The surface covered by this nanobody lay on a eukaryotic plectin/eS10 N-terminal domain-containing protein. It consisted of β-strands bearing valine and tyrosine side chains, bordered by helices and loops that presented both hydrophobic residues and glutamates.

Target sequence: MPKEDRDKIHRYLFQEGVVVAKKDFNQPKHEEIDTKNLYVIKALQSLTSKGYVKTQFSWQYYYYTLTEAGVEYLRDYLHLPEHIVPGTYMQDRSATVRPQRRY

Starting nanobody sequence: EVQLLESGGGEVQPGGSLRLSCAASGFTVSSHAMSWYRQAPGKQREWVSVIAQGGATVSAESVKGRFTISRDNAKNTLYLQMSSLRAEDTAVYYCAKFGHSEEFFGYYWGQGTLVTVKP

This is the structural model for those sequences.
């Protein structure tokens, strides 16, 4: 697949952490990512085989979730430095996302 | 701050119905994929259903045809309509949003709402 399309898929997955895709190889475009649905499915299958994504499938749909290893892989793929991150530029203005403790 | 508050759980007979709600704050529900998970006593938390940002829905095979995820964007609320309930559906149900940053990776969870299906 073209580099531009792979980059779109990787950026979306890094930003959202979740992708839902219909198992429909004739669907020309993915619903959220501006690329072919087939490219999305293929890219996420590759990442799943490497342990960067977890795939769950139910009746015509794939549910992909990013793993912690996948976050580090995508940060490196997107050339995001650990200390001075483009995400820090983009998120820094208000970003403090803390995990919920058990409640 | 991201907060999720589940409600609507209770006791029900086999074959009965319940509607779970999840009031969200700190983000817009329609801007993200939103999920329901459940955890039965002594088991790991398992995925139940997801609604994508664009509105497509996917449910786990064990609940397909019985549970329907939906959202009301005006109320910023996620729902799970459960029907044809079975004893094995007994669990604490959680709504969930995935998130990550340099400081956090994982799901945001609410406190959960208990669903008990009496045998």

Residues were numbered sequentially along each chain, without an antibody numbering scheme. All structures were predicted, and the consequence of each substitution was judged from the computed interface, with nothing measured. Every trial altered the nanobody and was compared with the baseline, the best design up to that point.

Trial 1 made H100I in CDR3, where His100 rested against Phe14 and Val71 on the target's helices. The variant ranked far lower, and no reliable binding mode was obtained. Isoleucine lacks the flat ring and polar nitrogens of histidine, either of which may have mattered.

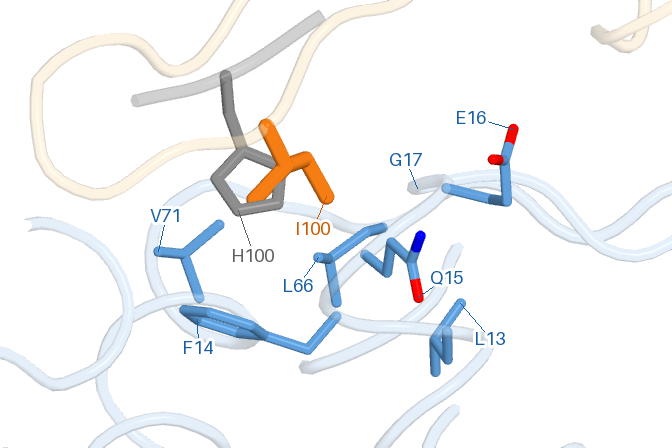
H100I overlaid on the baseline pose near target Phe14 and Val71, with the old side chain in gray, the new one in orange and target residues in blue. Each close-up shows one of several predicted models, with close polar atoms joined by dashes; only those that persist from model to model count as bonds in the text.

Trial 2, E103M, replaced a CDR3 glutamate that had no persistent contact with the target. The ranking was essentially unchanged, and the baseline was retained. Although the nanobody moved, Met103 also found no stable partner, suggesting that neither side chain contributed much.

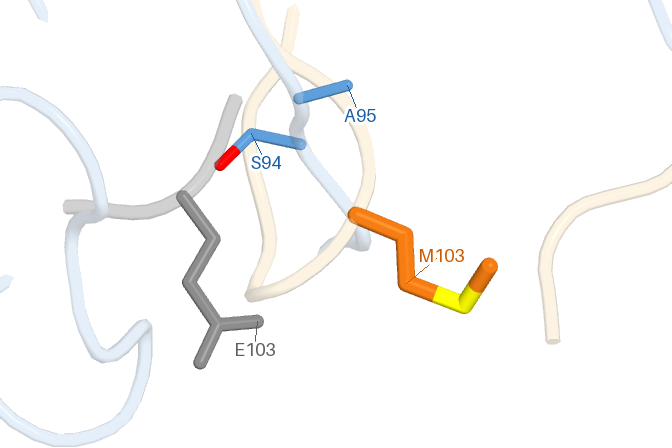
E103M near target Ser94 and Ala95, with the baseline overlaid on the new pose.

In trial 3, F105H changed the CDR3 phenylalanine that lay against target Leu66, Thr67, Glu68 and Val71. The calculation strongly disfavored it and could not place the nanobody with confidence. A polar ring probably suited the leucine and valine of this patch poorly.

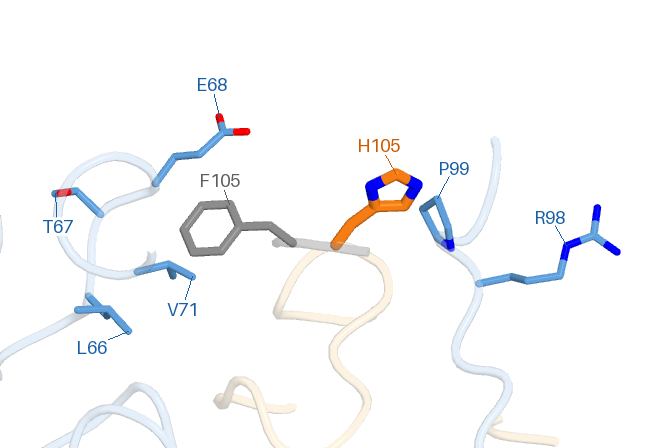
F105H overlaid on the baseline pose near target Leu66, Thr67, Glu68 and Val71.

Trial 4 introduced Y108N at a CDR3 tyrosine that did not consistently touch the target. This design was expected to be a much weaker binder, and its placement was uncertain. Interface contacts did not explain the loss; the ring may have supported the shape of the loop.

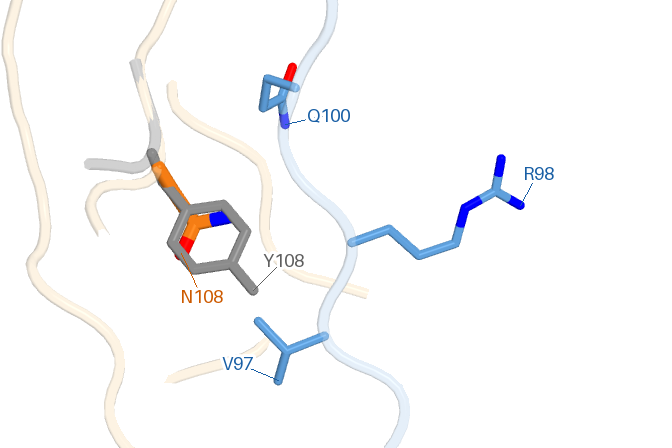
Y108N overlaid on the baseline pose near target Val97, Arg98 and Gln100.

The adjacent CDR3 residue, Tyr107, hydrogen-bonded to Tyr63 on a target strand, and trial 5 changed it by Y107T. The modelled interaction became much weaker, with no dependable pose. Threonine retains a hydroxyl, but probably held it too close to the backbone to reach the same partner.

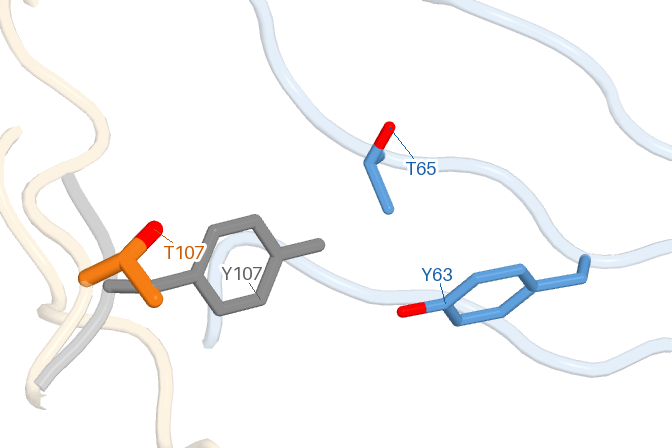
Y107T overlaid on the baseline pose near target Tyr63 and Thr65.

Trial 6, H100L, returned to the histidine beside target Phe14 and Val71. It ranked far below the baseline and gave no trustworthy complex. Because leucine is not β-branched, the earlier isoleucine result was unlikely to reflect branching alone; loss of the imidazole ring could account for both.

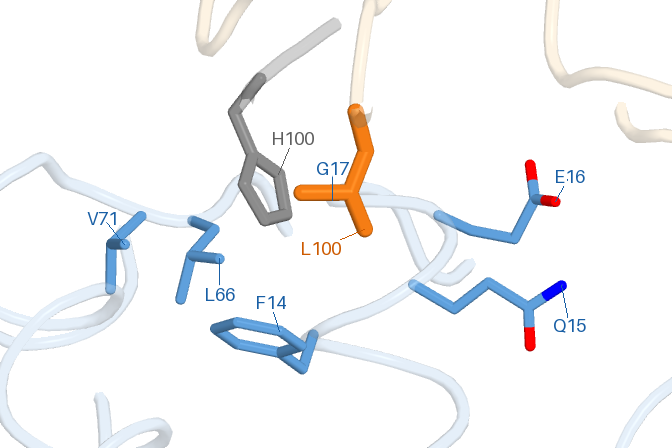
H100L overlaid on the baseline pose near target Phe14, Gln15 and Val71.

In trial 7, F98H altered a CDR3 ring that contacted target Gly17, Val18 and Leu66. The substitution was heavily disfavored by the calculation, leaving the binding geometry unresolved. Burying histidine's nitrogens against this largely nonpolar surface may have been costly.

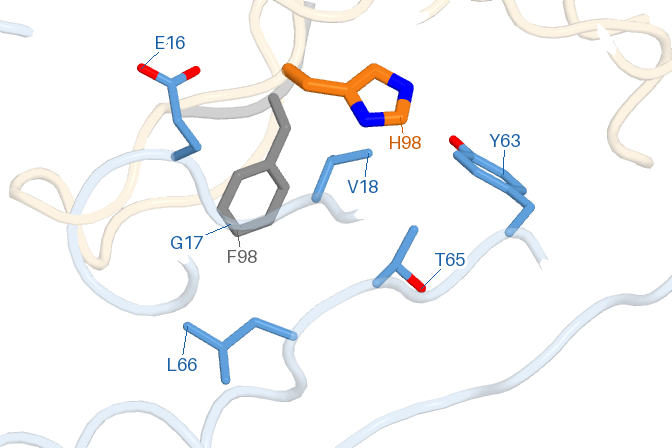
F98H overlaid on the baseline pose near target Gly17, Val18 and Leu66.

Trial 8 made H32N in CDR1, where His32 formed a hydrogen bond with target Glu16. Predicted binding was much weaker, and no pose was credible. Asparagine can also donate hydrogen bonds, so the reach or geometry of histidine probably mattered.

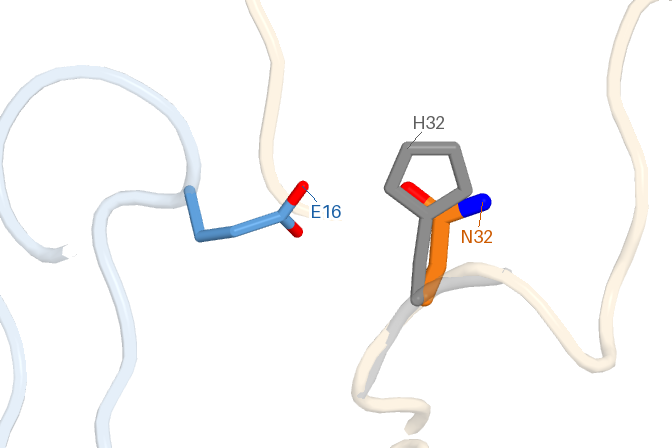
H32N overlaid on the baseline pose near target Glu16.

Trial 9, F105W, enlarged the CDR3 ring facing target Leu66 through Glu68 and Val71. The variant ranked far lower and could not be positioned reliably. The indole may have been too bulky for the available space.

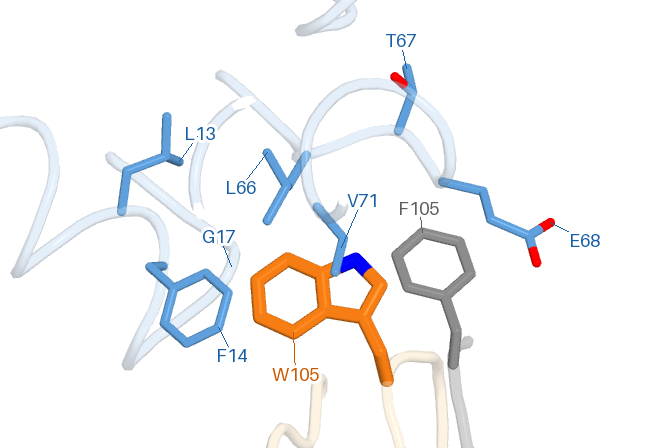
F105W overlaid on the baseline pose near target Phe14, Leu66 and Val71.

In trial 10, A56P replaced a CDR2 alanine that touched Tyr61 on a target strand. The calculation disfavored it, and the arrangement of the complex was doubtful. Proline removes the backbone NH and restricts the chain, which could have distorted CDR2.

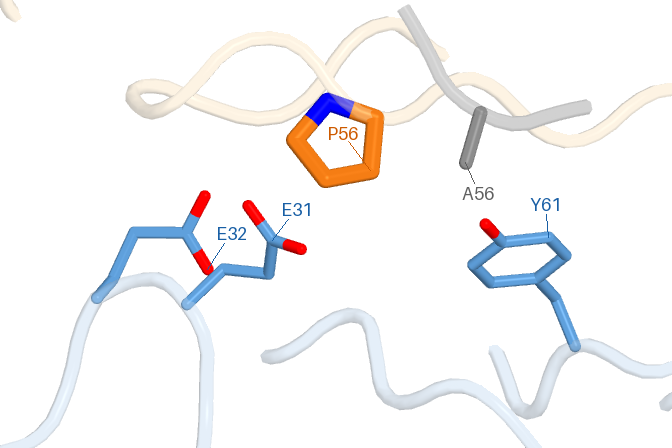
A56P near target Glu31, Glu32 and Tyr61.

Trial 11, F105Y, added a hydroxyl to the ring lying on the target's Leu66 and Val71 patch. The modelled interaction weakened sharply, and no new contacts could be assigned. The hydroxyl may have crowded the site or been buried without a partner.

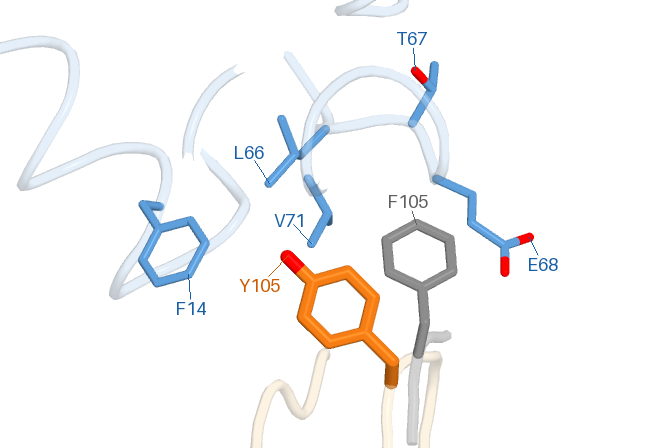
F105Y overlaid on the baseline pose near target Phe14, Leu66, Glu68 and Val71.

Trial 12 exchanged the same ring, on the same patch, for a small amide through F105N. A much weaker binder was expected, with no well-defined pose. Excess bulk could not explain this result, which pointed instead to a preference for nonpolar side chains.

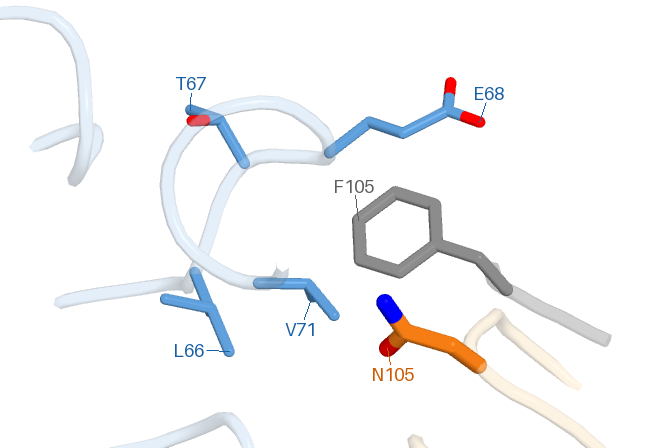
F105N overlaid on the baseline pose near target Leu66, Thr67, Glu68 and Val71.

Trial 13 made A56T at the CDR2 alanine next to target Tyr61. The variant ranked higher and became the baseline. Thr56 kept the Tyr61 contact and added a hydrogen bond to Glu31 in a target loop, while the nanobody shifted and its Val58 lost contact with target Ser58. The new bond plausibly outweighed that loss, and threonine, unlike proline, left the backbone NH intact.

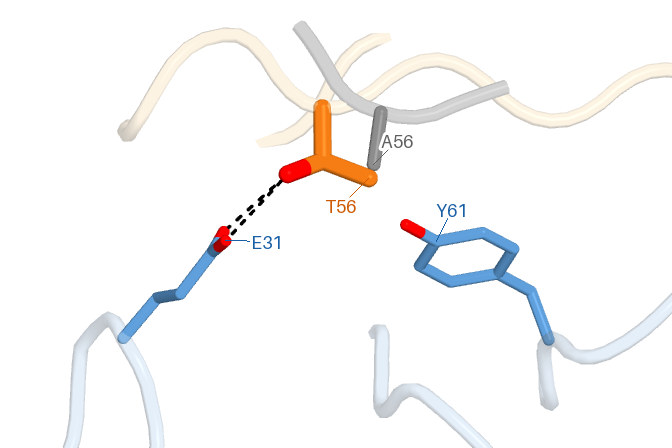
A56T near target Glu31 and Tyr61.

Trial 14 applied H100I to the Thr56 baseline, in which His100 only grazed target Phe14 and Pro86. The substitution was disfavored by the calculation. Ile100 settled against target Pro86 in an altered pose, but this nonpolar contact apparently did not replace what histidine offered, consistent with the earlier aliphatic variants.

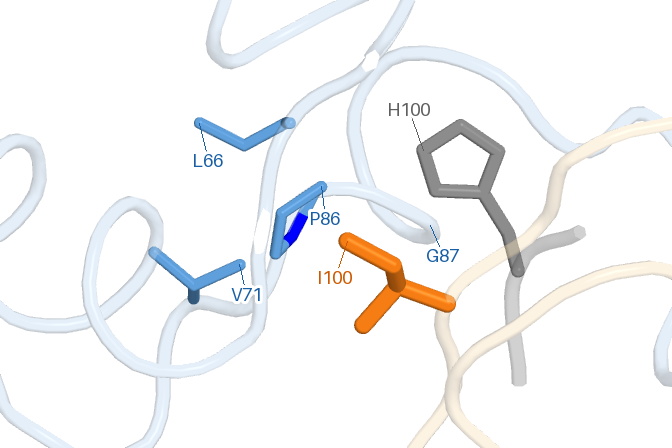
H100I near target Val71 and Pro86, with the baseline overlaid on the new pose.

In trial 15, A33I changed a CDR1 alanine that sat against target Val18 and hydrogen-bonded through its backbone to target Glu16. The design ranked far lower, and its binding mode was indeterminate. The branched side chain probably could not fit where the two proteins approached so closely.

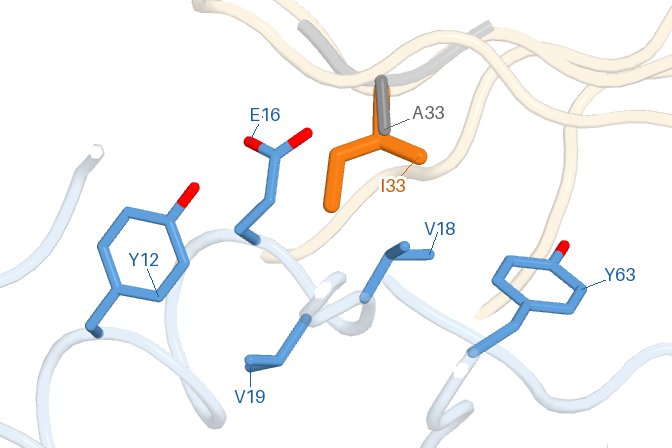
A33I overlaid on the baseline pose near target Glu16, Val18 and Tyr63.

Trial 16, G54A, added a methyl group to a CDR2 glycine whose backbone hydrogen-bonded to target Glu32. The modelled interaction became much stronger, and the substitution joined A56T in the baseline. As the pose adjusted, Ala54 preserved the bond and also pressed against Glu32. The added contact, a less flexible loop, or both may have produced the gain.

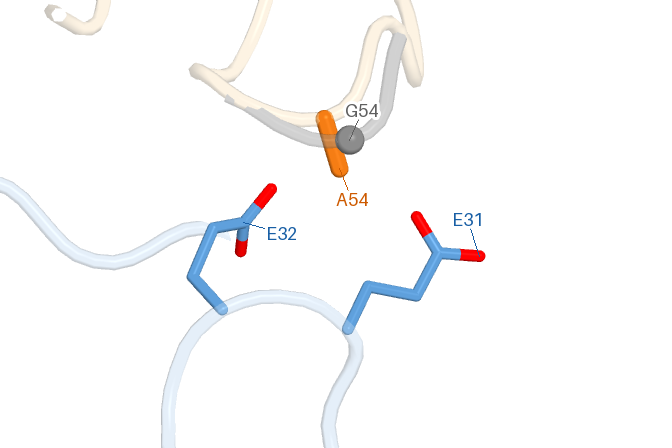
G54A near target Glu31 and Glu32.

Trial 17 made F105V at the CDR3 ring, which still touched target Leu66, Thr67, Glu68 and Val71. The calculation favored it, and it was carried forward. Val105 retained only the Val71 contact, but the nanobody moved: its His100 now lay against target Gln15 and hydrogen-bonded to that residue's backbone, and its Tyr107 bonded to the backbone of target Gly17. A smaller, wholly nonpolar residue may have let the loop settle without the polarity or bulk of histidine, asparagine, tyrosine or tryptophan. Those were tested before the CDR2 substitutions were adopted, however, so the comparison was indirect.

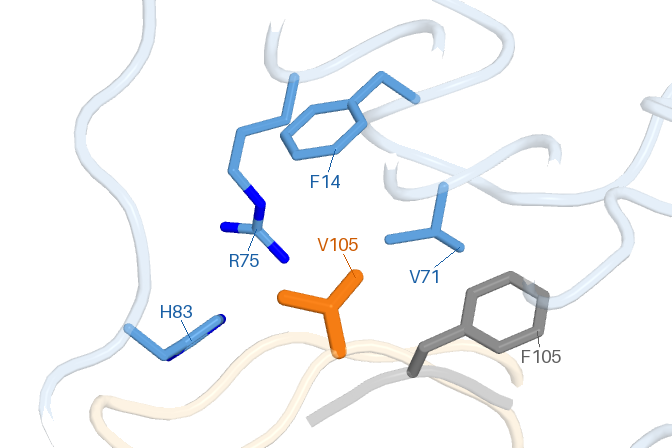
F105V near target Phe14, Val71 and Arg75, with the previous baseline overlaid on the new pose.

In trial 18, S101E replaced a CDR3 serine that lacked a regular target partner. The variant ranked about level with the baseline and was not kept. In a shifted pose, Glu101 touched target Tyr89 and formed a backbone hydrogen bond with it, while nanobody Tyr108 met target Val97. These contacts did not explain why the ranking stayed flat.

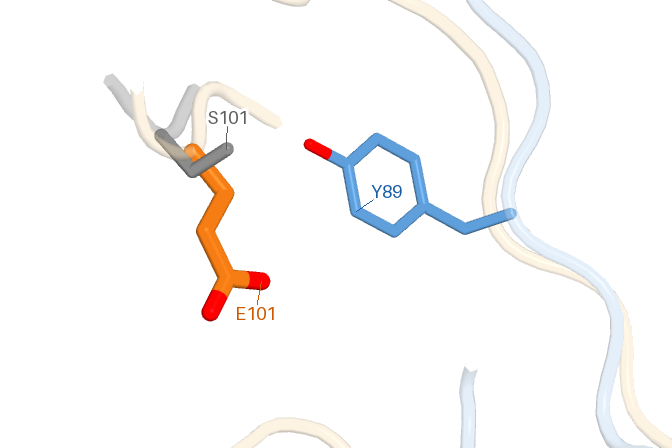
S101E near target Tyr89.

The best design overall was that of trial 17, which carried G54A, A56T and F105V. It ranked far higher than the start, and its interface was predicted with confidence.

Final nanobody sequence: EVQLLESGGGEVQPGGSLRLSCAASGFTVSSHAMSWYRQAPGKQREWVSVIAQAGTTVSAESVKGRFTISRDNAKNTLYLQMSSLRAEDTAVYYCAKFGHSEEFVGYYWGQGTLVTVKP

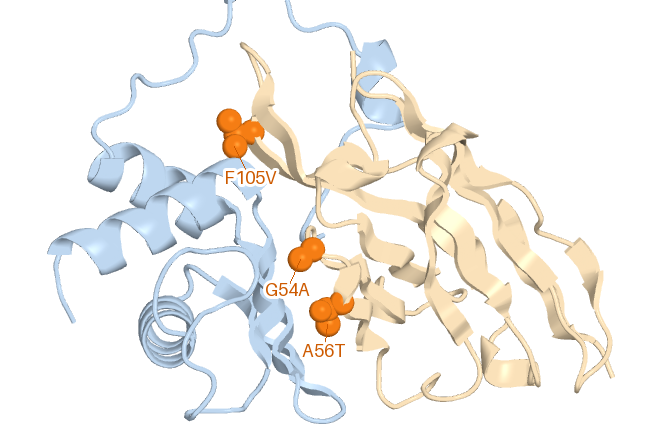
The final complex, with the target in pale blue, the nanobody in pale orange and the side chains from G54A, A56T and F105V as orange spheres.

Taken together, the predictions favored a binder that covered the target's strands with nonpolar and aromatic side chains and formed hydrogen bonds around them. In CDR3, this meant Phe98 against target Gly17, Leu66 and Val71, His100 bonded to the backbone of target Phe14 and Gln15, and Tyr107 reaching the backbone of target Gly17 and Leu66. Position 105 was best served by a purely nonpolar residue facing target Val71, with valine preferred in the final background. In CDR1, the calculation favored His32 beside target Glu16 and a small Ala33 against target Val18. In CDR2, it favored alanine at 54 and the hydroxyl-bearing threonine at 56, beside the target's acidic Glu31 and Glu32 loop. Nanobody Ser35, Tyr37, Trp47 and Val50 surrounded target Tyr63 in the model, although none was varied.

The changes that the predictions argued against were aliphatic residues at binder position 100, a polar ring at 98, polar or larger side chains at 105, shorter ones at 32 and 107, bulk at 33, proline at 56, and asparagine in place of Tyr108, even though that tyrosine had no lasting contact with the target.